# Nanobody recognition of a DUF7716 domain-containing protein

The target is a DUF7716 domain-containing protein from *Paracoccus siganidrum*.

Target sequence: MMTLRKALDQFEDLTWSDAIFIDRRQPINMDTVCLIHDPDDVEDEKVDLPDVAIELGFDYLMDVQSLQSICLNMREQMPDAKVEDIFRAFLFYLKNDAFIVIQ

Starting nanobody, numbered sequentially along the chain: QVQLVESGGGSVQAGGSLRLSCAASGQINDDYDLGWFRQAPGKEREGVAALIGFVRFTYYADSVKGRFTVSLDNAKNTVYLQMNSLKPEDTALYYCAAINGFPPFFLDPAEYGYWGQGTQVTVSA

The two are predicted to dock like this:
């Protein structure tokens, strides 16, 4: 498991076929703990969650490919984007199902 | 439609504390996000804090970080700004503002469409 900060900062190192799971009961910030795991590793298809996610009380957030696309899109618009800028783009995507547009 | 009413302003000596309230008429954690703004005499309105209610994310201006805390009471549909360690430079008219949507720049007043009347905060040396 890693922080959301680390996942956004090192997004290129994440396994593209994984998904991100978090505790949706907690506020989302850069210290949010992320489980990055194979979303197809499920025992009970009715629950549709890995056992480790169930044990932690974590729910699906997004696939790694989507996270990587958000990060790449933001860096294309702002080549010197810091992780804080990428986190802003990530929050925008969560709310709008769309990439942020910077002028 | 959102209506916002601020309260809790007043006069305090430097180092003191105040808590501002912003009562909202609509659900602020569904489609609306809130910001706290302030305007001192002769200055432009500036962002103080933002609350992205969807994910309960808070963001602060550098000048207030560590001193001010924003919080939400969903049951009362009210946002609070707890202001600690107040300084004379915090003297301003404080506004609650809301946006239907996501503010790409959290502390830019141009992003917010709904505004309260403001509440005065005066911090004496």
């Amino acid at each position: 498991m890693m922080t959301l900060r680390k996942a956004l900062d090192q997004f290129e190192d994440l396994t593209w076929s994984d998904a991100i799971f978090i505790d949706r009961r907690q506020p989302i910030n850069m210290d949010t703990v992320c489980l990055i795991h194979d979303p197809d590793d499920v025992e009970d298809e009715k629950v549709d969650l890995p056992d480790v996610a169930i044990e932690l009380g974590f729910d699906y957030l997004m696939d790694v490919q989507s996270l990587q696309s958000i990060c790449l899109n933001m860096r294309e618009q702002m080549p010197d984007a810091k992780v804080e800028d990428i986190f802003r783009a990530f929050l925008f995507y969560l709310k709008n199902d769309a990439f942020i547009v910077i002028q | 439609q959102v209506q916002l009413v601020e309260s809790g302003g007043g006069s305090v000596q430097a180092g003191g504390s105040l808590r501002l309230s912003c009562a909202a008429s609509g659900q602020i954690n569904d489609d609306y996000d809130l910001g706290w703004f302030r305007q001192a005499p002769g200055k432009e309105r500036e962002g103080v804090a933002a609350l992205i209610g969807f994910v309960r994310f808070t963001y602060y201006a550098d000048s207030v970080k560590g001193r001010f805390t924003v919080s939400l009471d969903n049951a009362k549909n009210t946002v609070y700004l707890q202001m600690n360690s107040l300084k004379p430079e915090d003297t301003a008219l404080y506004y609650c503002a809301a946006i239907n949507g996501f503010p790409p720049f959290f502390l830019d007043p141009a992003e917010y469409g709904y505004w309260g009347q403001g509440t005065q905060v005066t911090v004496s040396a």

All structures and outcomes here are computed predictions, untested by experiment.

## Trial 1: D33->T

In the starting design, the initial lead, D33 of CDR1 forms a salt bridge with K95 on a target helix. Predicted binding by the D33->T variant trails that of the current lead. The variant has no reliable pose, but neutral threonine cannot form a salt bridge, which probably explains the loss.

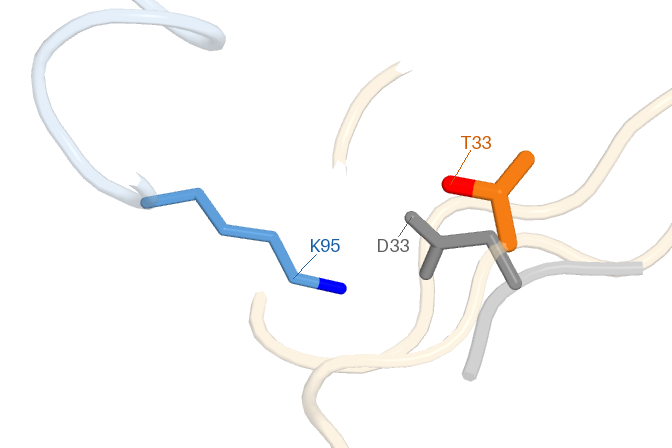
D33->T near target K95, with the variant laid onto the earlier pose, the old side chain in gray, the new in orange and the target in blue. Only one of the repeated predictions is pictured each time, with dashes for its possible hydrogen bonds; the discussion ignores those that don't recur across predictions.

## Trial 2: D33->E and F54->L

D33 pairs with target K95, while F54 in CDR2 rests against target L94 and K95. Together, these mutations are predicted to weaken binding. Where the variant sits is uncertain. Glutamate keeps the charge but lengthens its reach, and leucine stays hydrophobic but lacks the ring; either could disturb the fit.

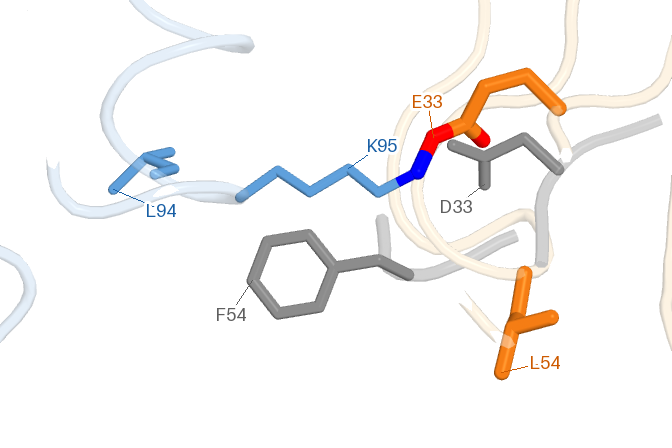
D33->E and F54->L beside target L94 and K95.

## Trial 3: D30->E and F102->W

D30 in CDR1 only grazes target K95, whereas F102 in CDR3 lies against the target's helical L91 and F92. When D30->E and F102->W are introduced, predicted binding is weakened. No dependable pose emerges. Tryptophan may be too bulky here, though its effect cannot be separated from that of the glutamate.

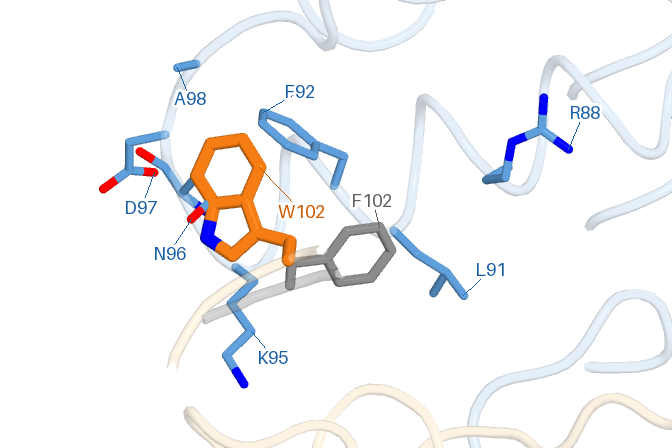
F102->W laid onto the earlier pose, among target residues including L91, F92 and K95.

## Trial 4: P104->I

P104 in CDR3 makes a backbone hydrogen bond to target R88. Predicted binding by the P104->I variant far surpasses that of the current lead. Isoleucine keeps the hydrogen bond and adds packing against target F92 and I100. Its branched side chain probably covers hydrophobic surface that proline's compact ring cannot reach. This variant becomes the current lead.

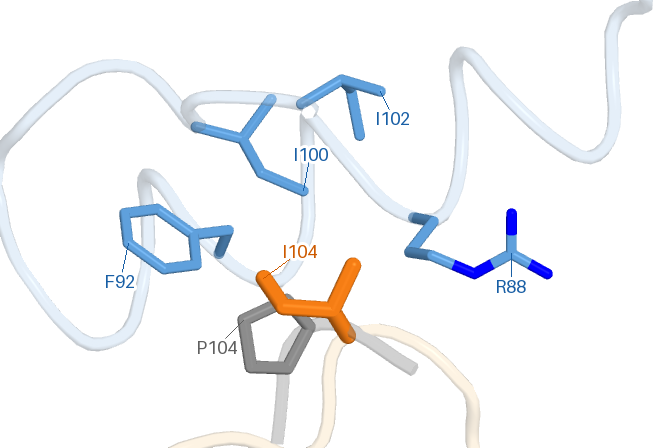
P104->I with target R88, F92, I100 and I102.

## Trial 5: F105->Y and G113->D

In the current lead, neither of the CDR3 residues F105 and G113 touches the target consistently. The two mutations together are predicted to strengthen binding. Y105 brushes target I102, and D113 makes no lasting contact. Elsewhere, binder D31 gains a backbone hydrogen bond to target K95, while binder R56 loses its packing against target Q26. The benefit may be indirect and cannot be assigned to either mutation. Both are carried forward.

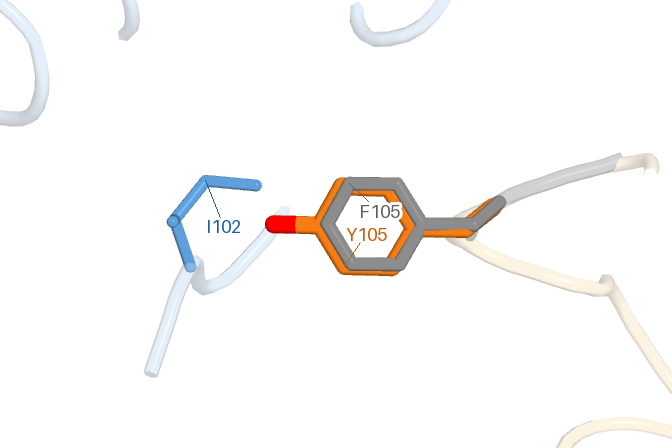
F105->Y beside target I102.

## Trial 6: F106->W

F106 in CDR3 leans on target R88. When F106->W is introduced into the current lead, modelled binding is weakened. Tryptophan still meets R88 and also reaches target F87, so the contacts do not explain the decline. Touching more of the target is no guarantee of a better fit.

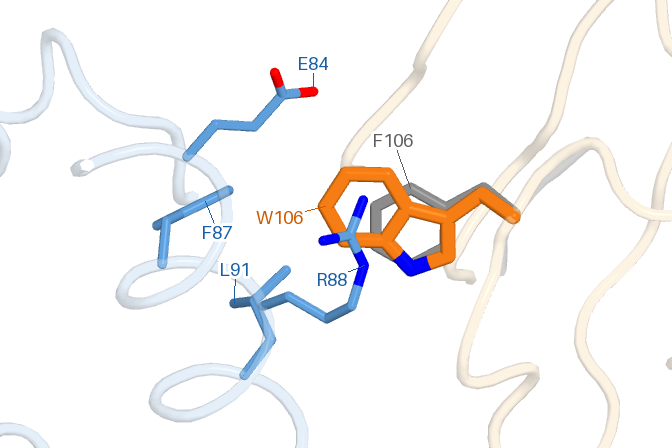
F106->W with target E84, F87, R88 and L91.

## Trial 7: F54->N and F106->Y

F54 covers target L94 and K95, and F106 covers target R88. Predicted binding by the variant with both mutations falls far behind that of the current lead. Its placement is unreliable. Asparagine is a small, polar substitute for a ring on nonpolar surface, and tyrosine adds a hydroxyl that needs room and a partner. Either may contribute.

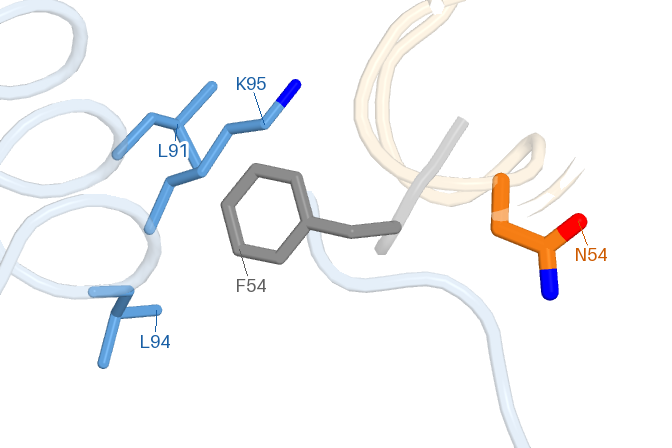
F54->N laid onto the earlier pose, near target L91, L94 and K95.

## Trial 8: R56->G

R56 in CDR2 hydrogen-bonds to the backbone of target loop residues R24, R25 and Q26, and lies against P27. R56->G is predicted to weaken binding greatly. Glycine retains only a glancing contact with P27. Arginine's guanidinium group can donate hydrogen bonds to several backbone carbonyls at once, so removing it probably releases an anchor on this loop.

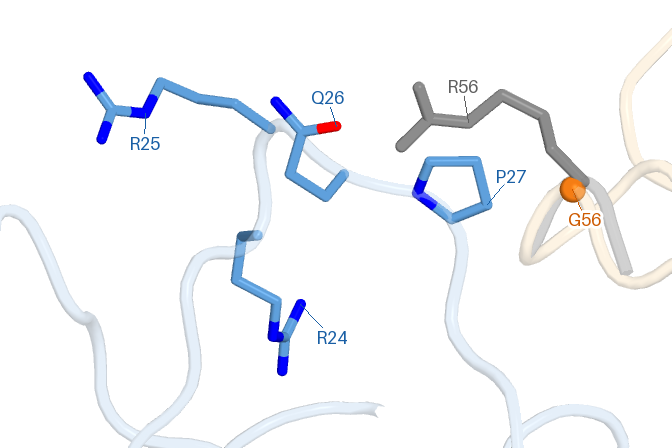
R56->G beside target R24, R25, Q26 and P27.

## Trial 9: G53->V

G53 in CDR2 has no persistent contact with the target. When G53->V is introduced, predicted binding is improved. Valine makes no steady contact either, but binder R56 regains its packing against target Q26. Replacing flexible glycine with a β-branched residue may help hold CDR2 in a suitable shape. The mutation joins the current lead.

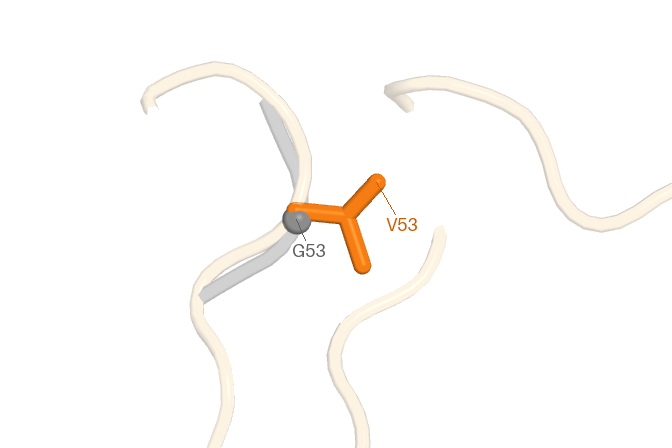
G53->V, with no target residue close enough to be drawn.

## Trial 10: Y105->E

Y105 in CDR3 now skims target R88 and I102. Predicted binding by the Y105->E variant resembles that of the current lead. Glutamate forms a salt bridge with R88, but the cost of shedding water from both charges may offset the attraction. The current lead keeps tyrosine.

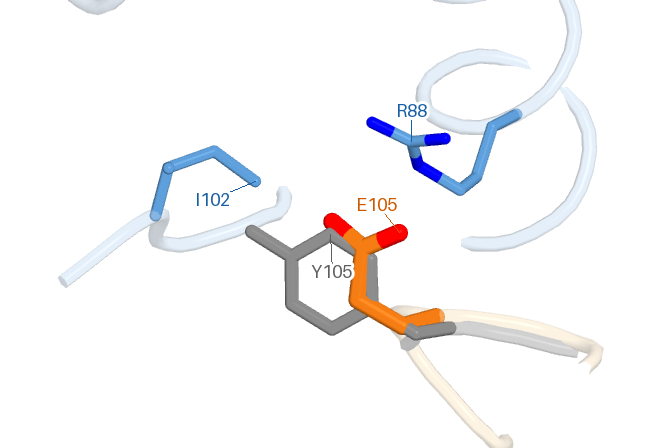
Y105->E with target R88 and I102.

## Trial 11: F57->Y and G101->E

F57 in CDR2 nestles against target N29, F87 and L91, and G101 in CDR3 makes a backbone hydrogen bond to target K95. The combined mutations are expected to weaken binding. Y57 keeps the same partners and binder Y105 settles against target R88, but E101 loses the hydrogen bond and meets K95 only lightly. That loss is a plausible cause, although a cost from tyrosine's hydroxyl cannot be excluded.

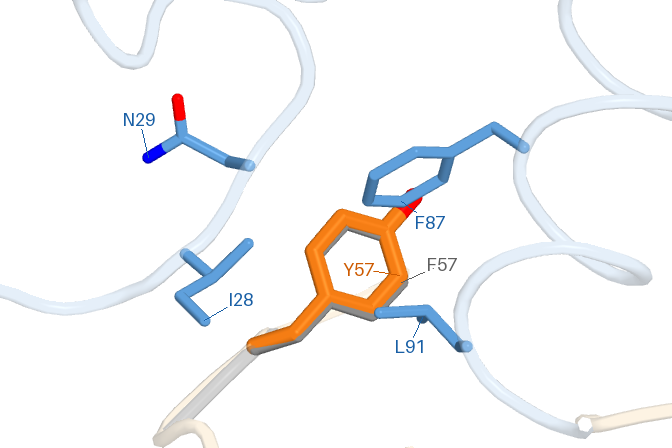
F57->Y among target I28, N29, F87 and L91.

## Trial 12: F54->E and F106->S

The rings of F54 and F106 lie against the target's L94 and K95 and its R88, respectively. When F54->E and F106->S are introduced, predicted binding is severely weakened. The variant has no well-defined pose. Although glutamate could in principle pair with K95, both mutations remove aromatic packing, which probably matters more. Their separate costs are unknown.

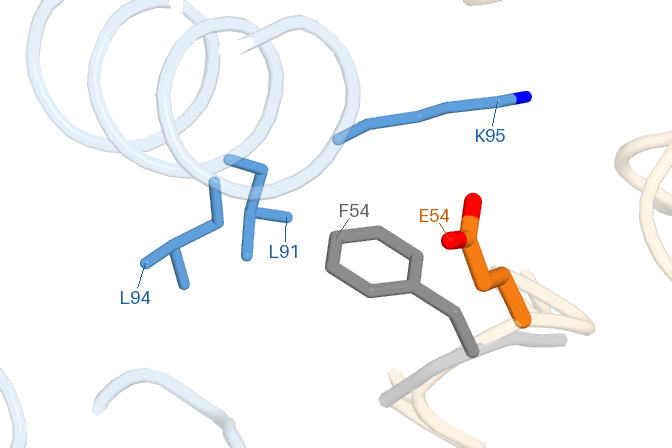
F54->E near target L91, L94 and K95.

## Trial 13: R56->G

With V53 now in the binder, R56 hydrogen-bonds to the backbone of target R24, R25 and Q26 and rests on both Q26 and P27. Predicted binding by the R56->G variant trails that of the current lead. Only a faint contact with P27 survives. The drop is smaller than in trial 8, but the lost hydrogen bonds are again the likely cause.

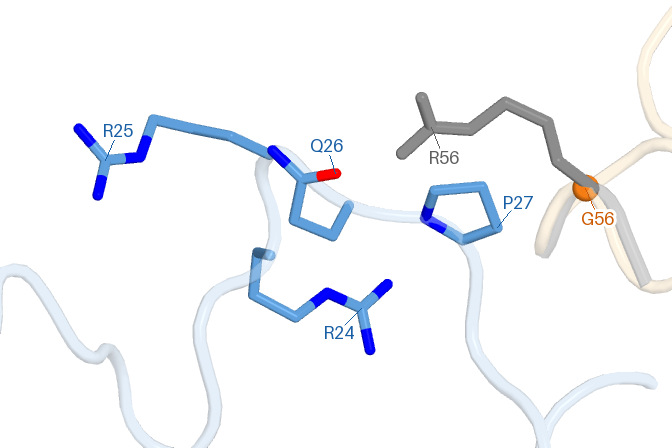
R56->G beside the target stretch from R24 to P27.

## Trial 14: D31->E

D31 in CDR1 makes a backbone hydrogen bond to target K95. D31->E is predicted to leave binding about as it is. Glutamate preserves the bond, and a backbone contact plausibly depends little on side-chain length. The current lead keeps aspartate.

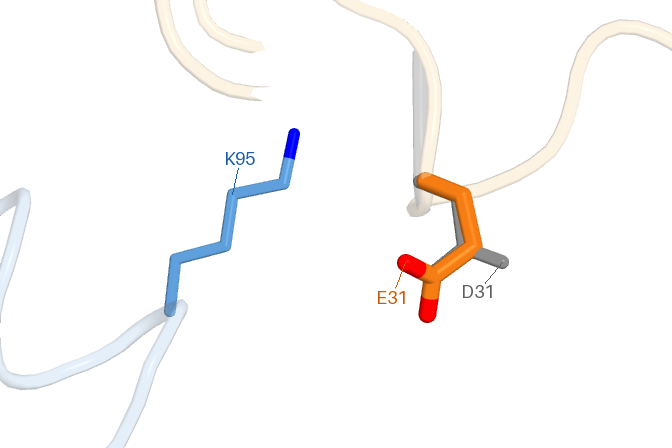
D31->E beside target K95.

## Trial 15: F102->P

In the current lead, F102 of CDR3 fits against target R88, L91, F92 and K95. When F102->P is introduced, predicted binding is sharply weakened. Proline keeps only the K95 contact, and binder I104 loses its packing against target F92. The phenyl ring probably both fills this helical surface and supports the neighbouring contact, while proline may also distort the loop.

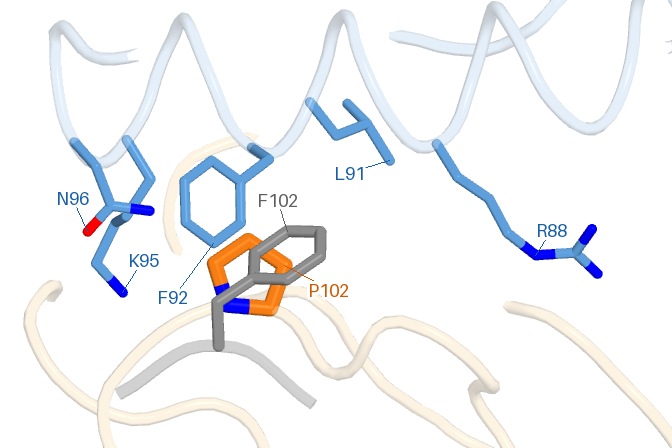
F102->P with target R88, L91, F92, K95 and N96.

## Trial 16: G101->H

G101 in CDR3 hydrogen-bonds through its backbone to target K95. Predicted binding by the G101->H variant falls short of that of the current lead. Histidine loses the bond and only grazes K95, as glutamate did in trial 11. Since two dissimilar side chains behave alike, the bond probably depends on glycine's small size or backbone freedom.

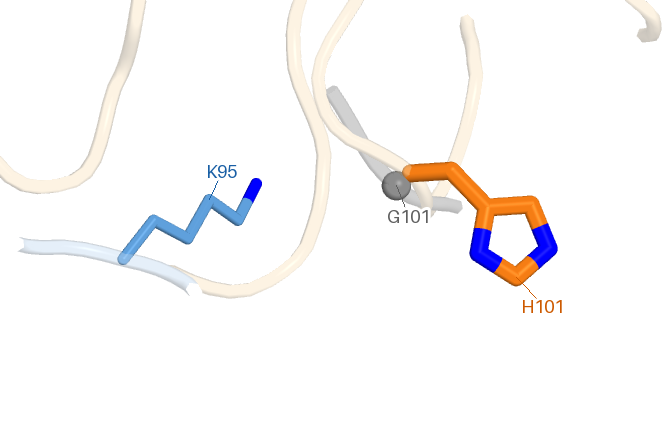
G101->H beside target K95.

## The final design

The best design overall is the lead from trial 9, carrying G53->V, P104->I, F105->Y and G113->D. It is predicted to bind far better than the starting nanobody, and its interface is modelled with confidence.

Final sequence: QVQLVESGGGSVQAGGSLRLSCAASGQINDDYDLGWFRQAPGKEREGVAALIVFVRFTYYADSVKGRFTVSLDNAKNTVYLQMNSLKPEDTALYYCAAINGFPIYFLDPAEYDYWGQGTQVTVSA

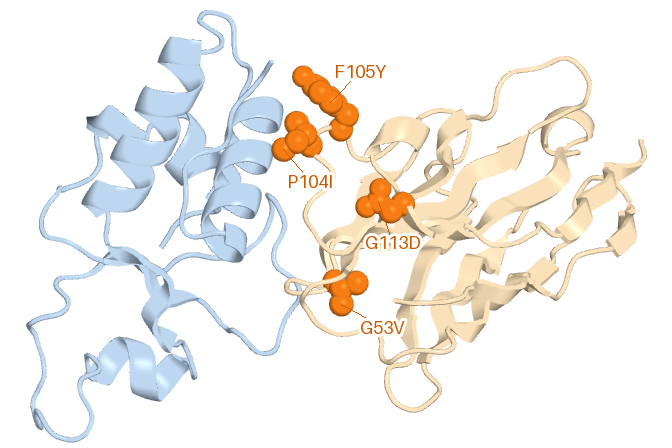
The final complex, with the target in pale blue, the binder in pale orange and side chains that differ from the start as orange spheres.

## What this target wants from a binder

On the target's helical surface from F87 to K95, the predictions favor close hydrophobic packing. The clearest cases are phenylalanine at binder position 102 and isoleucine at 104, which reaches target F92 and I100. Phenylalanine is also preferred to tryptophan at 106, and is the safest choice at 54 and 57, though those two were changed only alongside other mutations.

Around target K95, the predictions favor aspartate at binder position 33 for the salt bridge and glycine at 101 for the backbone hydrogen bond; either acidic residue serves at 31. Along the target loop from R24 to I28, they favor arginine at 56, next to the backbone hydrogen bond between binder V55 and target I28, with valine at 53 as likely support. Position 105 accepts tyrosine or glutamate.

The predictions argue against removing the charge at 33, stripping the side chain from 56, placing a large side chain at 101, or trading the interface's phenyl rings for small or polar groups. They also give no reason to assume that a larger ring or an extra salt bridge will help.